# Nanobody substitutions against a Pseudomonas Ig-like domain

The target is a bacterial Ig-like domain-containing protein from Pseudomonas.

Target sequence: MSVDKNAVPAITSVKDDQGSEIPNGGATTATSVQLNGLAGAGENVQILDGVVVRGQVVATAAGHWALSLTGLTRAPHSITARGEAGFSPARTFTVIAGK

Starting nanobody, numbered sequentially like the target: EVQLVESGGGLVQAGGSLRLSCAASGFTVGSRLMDWYRQAPGKQRVVVASIDTESDAFYSNSVKGRFTISRDNAKNTVYLQMNSLKPEDTAVYYCAALYLTPSGELAPYWGQGTQVTVSS

All structures and changes in binding described here are computational predictions, not laboratory measurements.

Trial 1. T53N changes a CDR2 residue that grazes target V51 and V52, and L106S a CDR3 leucine resting on target F87. Predicted affinity decreases sharply, so the start is retained. N53 only brushes target V52, and S106 target V51. Losing nonpolar cover on F87 is a plausible cause, though neither substitution is tested alone.

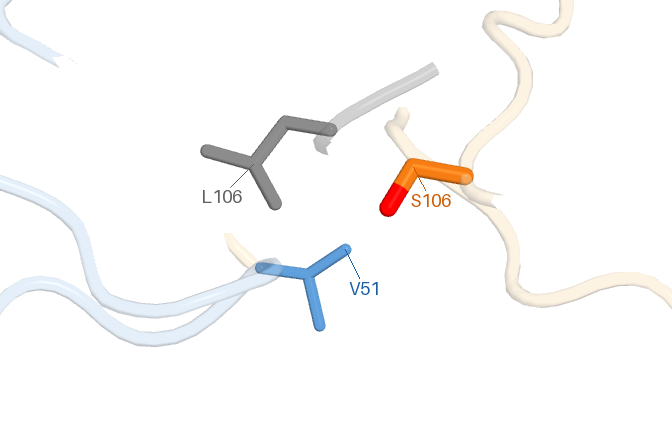
L106S near target V51, with the old binder laid onto the new pose (old side chain gray, new orange, target residues blue). These views use one predicted model apiece and draw its polar contacts as dashes; the description keeps to bonds found in a majority of the models.

Trial 2. D52S and D56L remove two CDR2 carboxylates. D52 lies against target V53 and hydrogen-bonds to its backbone, while D56 has no steady partner. The pair is predicted to improve binding and is carried forward. S52 stays against V53, L56 meets target Q56, and binder Y59 gains a backbone hydrogen bond to target N44. The added packing or the removal of charge beside a valine could be responsible.

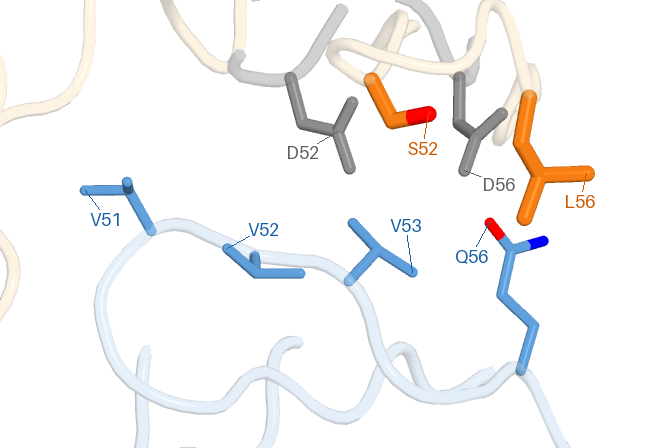
D52S and D56L with target V51, V52, V53 and Q56.

Trial 3. E105F replaces a CDR3 glutamate that touches target A90 and hydrogen-bonds to its backbone. Predicted affinity is essentially unchanged, and E105 stays. The phenylalanine finds no lasting contact, suggesting that the link to A90 contributes little.

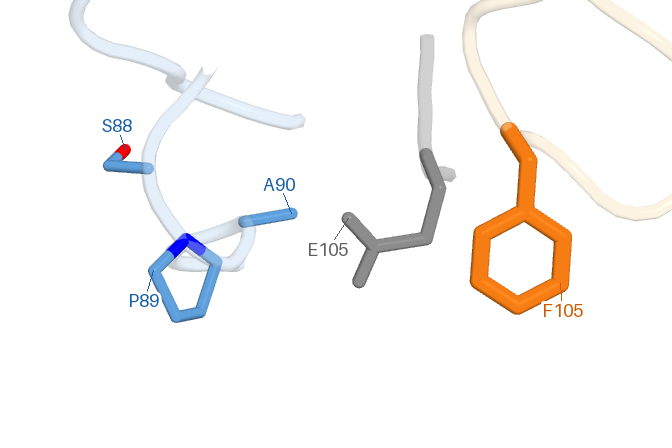
E105F with target S88, P89 and A90.

Trial 4. L33I alters a CDR1 leucine in loose contact with target Q46, L48, V51, V53 and R82. The variant is expected to be a stronger binder and becomes the best design so far. I33 settles on target V51, although binder L56 leaves target Q56. Branching closer to the backbone may fit this nonpolar patch more snugly.

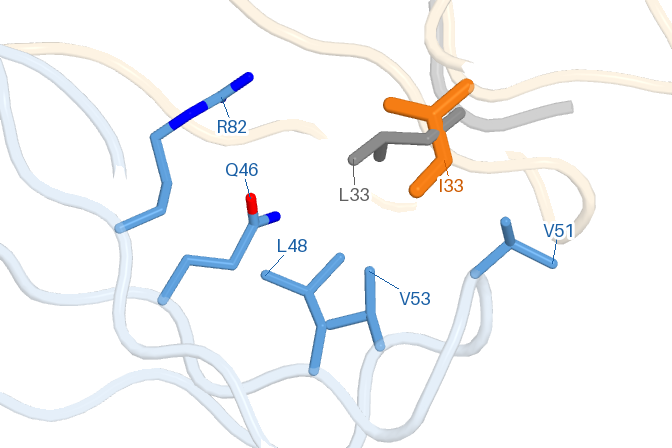
L33I among target Q46, L48, V51, V53 and R82.

Trial 5. F58P and L98Y change a CDR2 ring lying across target N44, V45, Q46 and Q56 and a CDR3 leucine on target F87. Together they are expected to reduce affinity greatly, and both are dropped. The nanobody can no longer be placed reliably. Proline removes a broad packing surface and may distort the strand, but the larger tyrosine could also be at fault.

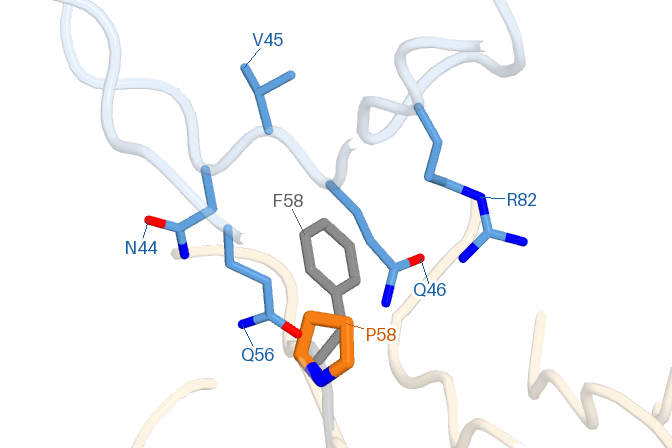
F58P laid onto the earlier design's pose, with target N44, V45, Q46, Q56 and R82.

Trial 6. G104S adds a side chain to a CDR3 glycine whose backbone hydrogen-bonds to target S78. Predicted binding holds steady, so glycine remains. Serine makes the same bond, as one might expect of a main-chain interaction.

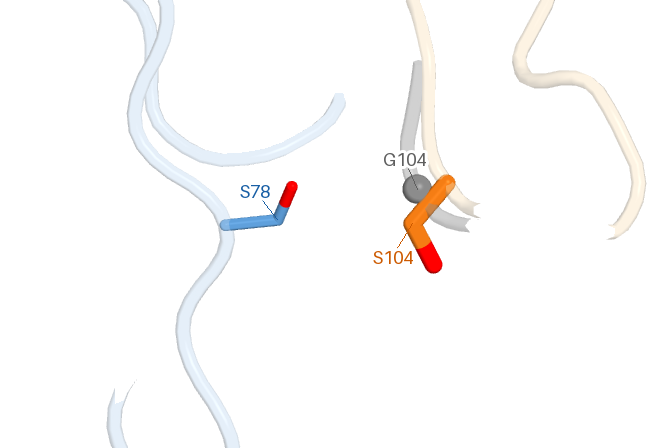
G104S beside target S78.

Trial 7. S50R replaces a CDR2 serine just within reach of target Q46 and R82, while L100V shortens a CDR3 leucine on target G50. This is predicted to impair binding severely and is set aside. No dependable binding mode emerges. An arginine beside target R82 could bring crowding and charge repulsion, though the valine's share is unknown.

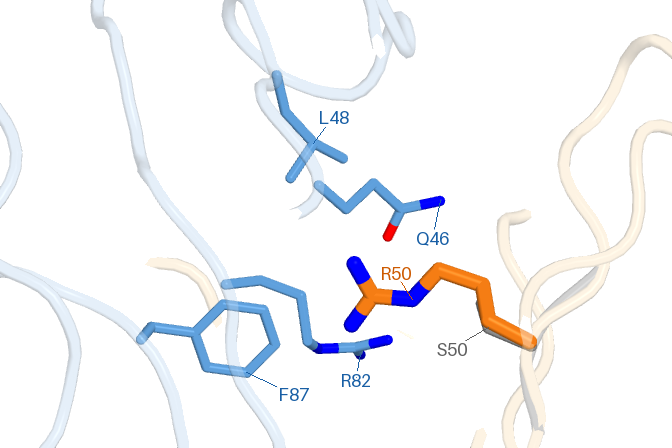
S50R laid onto the earlier design's pose, with target Q46, L48, R82 and F87.

Trial 8. P108H changes a CDR3 proline with no consistent target contact. Predicted affinity increases, and the substitution is kept. H108 only skims target R82 and F87. Elsewhere, binder S50 now hydrogen-bonds to R82, and binder I33 and L56 meet target V53 and Q56 respectively, while CDR3 releases target S78 and A90. The benefit is probably indirect, through a reseating of the interface.

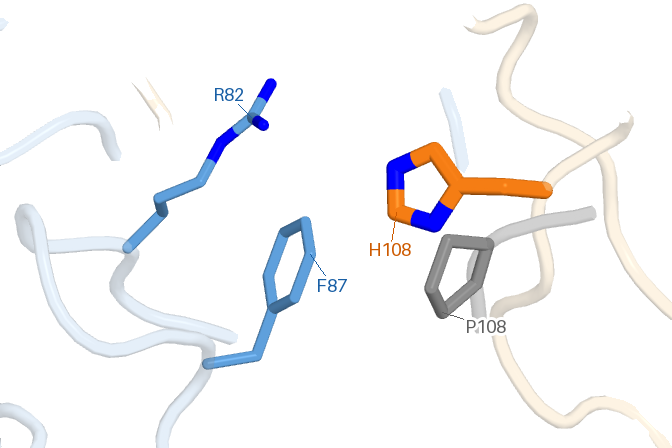
P108H with target R82 and F87.

Trial 9. A57L enlarges a CDR2 alanine whose backbone hydrogen-bonds to target Q56. No appreciable change in affinity is predicted, and alanine stays. The bond persists and leucine adds no contact, presumably because the side chain points away.

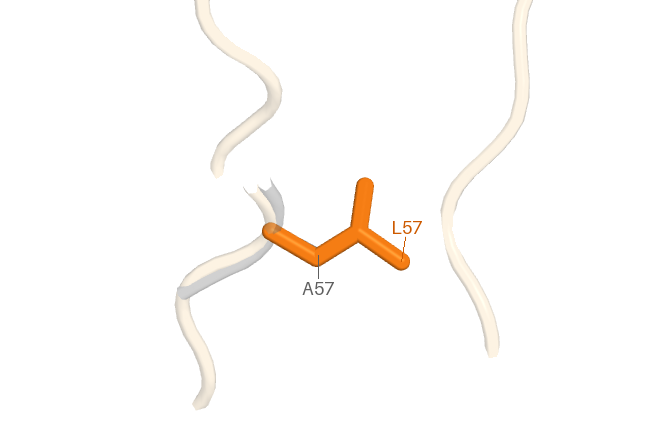
A57L, with no target residue close enough to be drawn.

Trial 10. I33D puts a carboxylate where the CDR1 isoleucine sits against target L48 and V53. The result is expected to be a much weaker binder and is discarded. Its position on the target becomes uncertain, probably because burying a charge against these hydrocarbon side chains is costly.

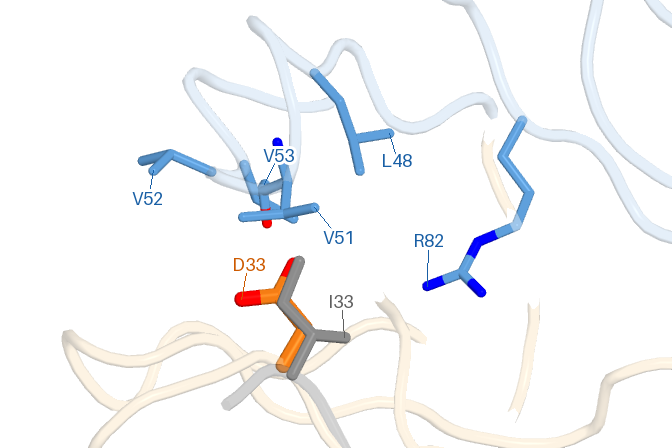
I33D with target L48, V51, V52, V53 and R82.

Trial 11. S52M lengthens the CDR2 serine touching target V53. Predicted affinity decreases steeply, so serine is retained. Methionine still reaches V53, but binder framework residues lose contacts: V47 with target R82, and S60 and S62 with target E84. The extra bulk may lever the framework away.

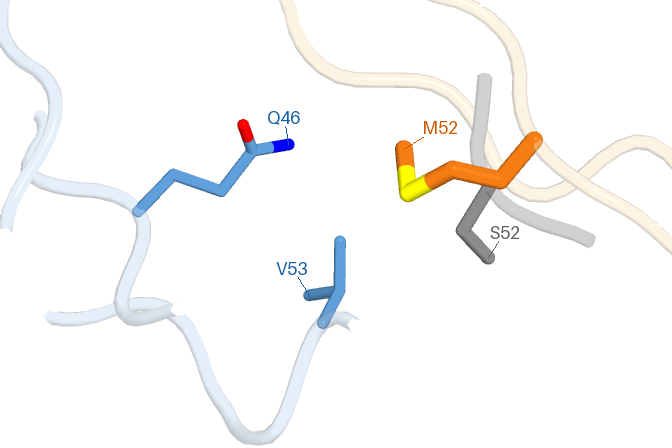
S52M with target Q46 and V53.

Trial 12. L100F replaces the CDR3 leucine that now covers target G50 and V51. It is expected to reduce affinity substantially and is not kept. The ring touches both residues, but binder L98 loses V51 and binder S62 loses its hydrogen bond to target E84. Phenylalanine may be too bulky to fit without displacing other contacts.

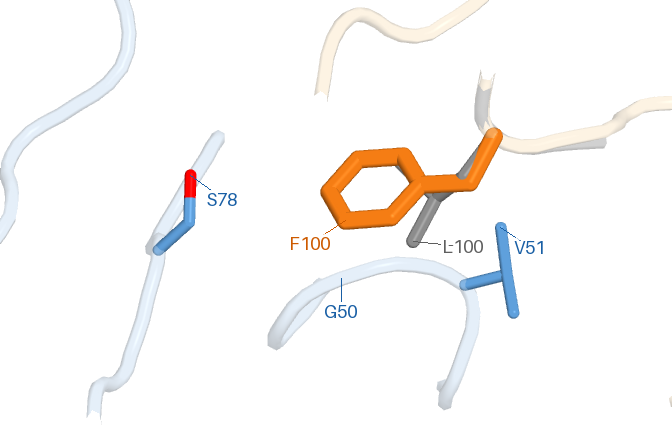
L100F with target G50, V51 and S78.

Trial 13. S50Q and F58Q change two CDR2 residues, the serine bonded to target R82 and the ring spanning target N44, V45, Q46 and Q56. A large decrease in affinity is predicted, and the best design so far stands. The complex has no reliable arrangement, so contacts cannot show which substitution matters more.

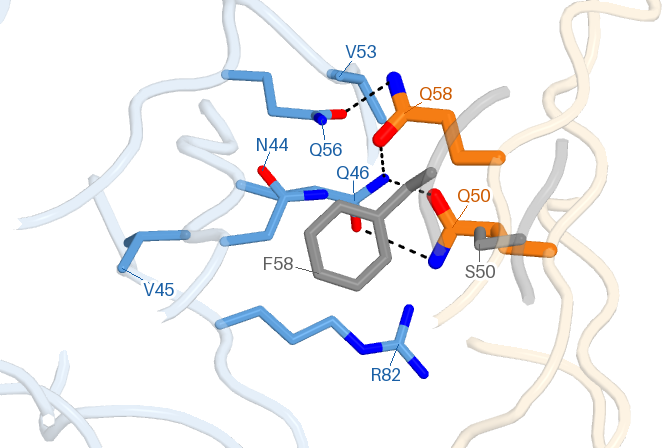
F58Q and S50Q with target N44, V45, Q46, V53, Q56 and R82.

Trial 14. S50Q alone replaces the hydroxyl side chain that engages target R82 with a longer amide. It is predicted to impair binding greatly, and S50 stays. Q50 hydrogen-bonds to target Q46 instead, while binder I33 and S52 leave target V53 and binder L56 leaves target Q56. This site seems to have room only for a small residue, which would also fit the S50R variant.

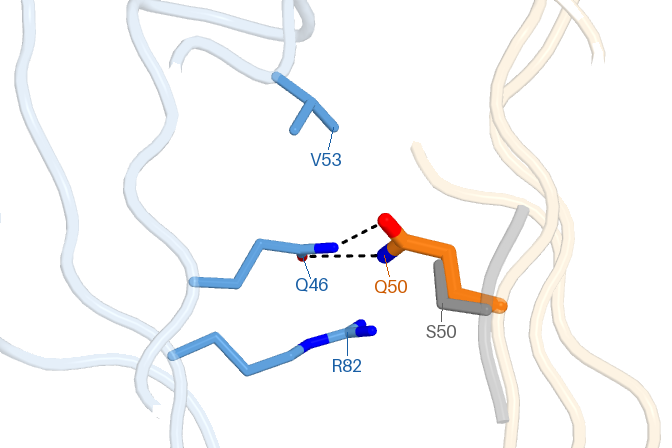
S50Q with target Q46, V53 and R82.

Trial 15. S52Y and L106M replace the CDR2 serine on target V53 and the CDR3 leucine on target T80 and F87. The variant is expected to be a weaker binder and is passed over. The pose shifts, with Y52 on target L48 and V53 and M106 on target V51 and F87. Binder V47 loses target R82, as with S52M, so bulk at 52 is again suspect. New contacts may cushion the loss here, but the two substitutions cannot be separated.

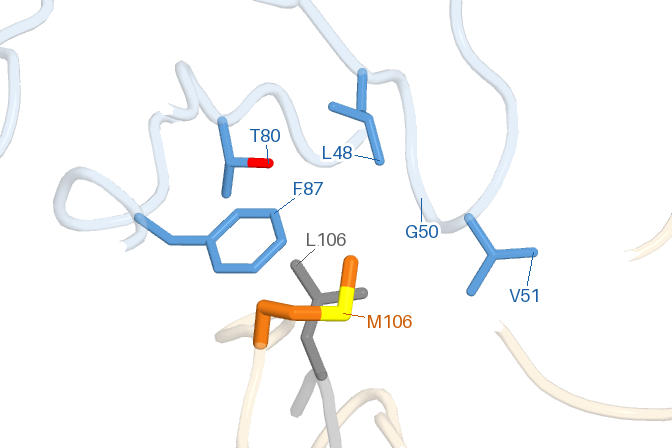
L106M with target L48, G50, V51, T80 and F87.

Trial 16. S31D changes a CDR1 serine with no steady partner, and A57L revisits the alanine whose backbone bonds to target Q56. Predicted affinity stays about level, and neither is adopted. D31 remains unengaged and L57 keeps the bond, so both side chains probably lie outside the interface.

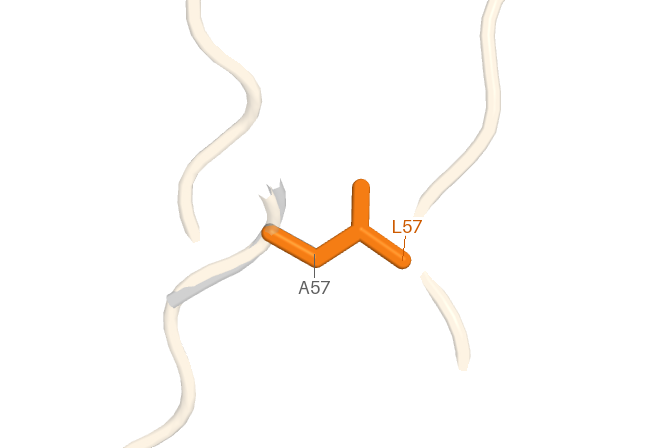
A57L, with no target residue near enough to appear.

Trial 17. F58Q alone exchanges the CDR2 ring over target N44, V45, Q46 and Q56 for a flexible amide. Predicted affinity decreases drastically, and phenylalanine remains. No convincing pose is found. Although these target residues are mostly polar, they apparently offer a surface better suited to a flat ring.

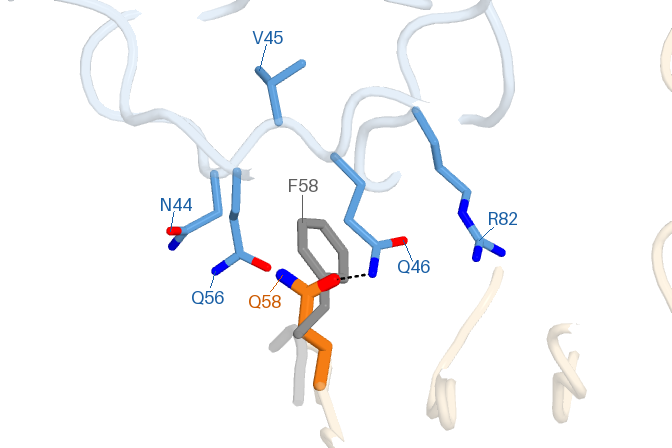
F58Q with target N44, V45, Q46, Q56 and R82.

The best design overall comes from trial 8 and carries L33I, D52S, D56L and P108H. It is expected to be a much stronger binder than the start, and its interface is modelled with confidence.

Final sequence: EVQLVESGGGLVQAGGSLRLSCAASGFTVGSRIMDWYRQAPGKQRVVVASISTESLAFYSNSVKGRFTISRDNAKNTVYLQMNSLKPEDTAVYYCAALYLTPSGELAHYWGQGTQVTVSS

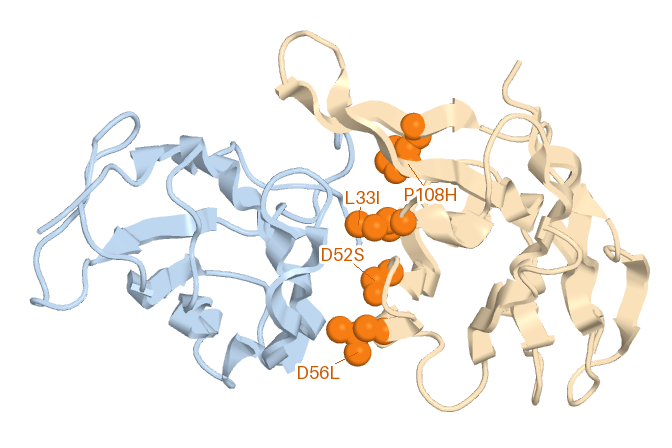
The whole final complex, with the target pale blue, the binder pale orange and side chains that differ from the start as orange spheres.

The predictions favor a binder that surrounds target R82 and E84 with polar partners and covers the neighboring nonpolar patch with medium-sized aliphatic side chains. Target R82 forms a salt bridge with binder D35 and hydrogen bonds with binder Y37 and S50, while binder V46, V47, S60 and S62 hold target E84. Of these positions only 50 is varied, and it prefers serine to a longer residue.

Over target L48, G50, V51, V53 and F87, the favored binder residues are isoleucine at 33, a small serine at 52 and leucines at 98, 100 and 106, though the evidence for 98 and 106 comes only from paired substitutions. The target strand from N44 to Q46 calls for the aromatic ring of binder F58, with binder L56 alongside on target Q56. Histidine is preferred to proline at binder 108, while the substitutions tried at 31, 57, 104 and 105 make little difference. For predicted affinity, avoid a carboxylate at binder 33, added bulk at 50, 52 or 100, and loss of the ring at 58.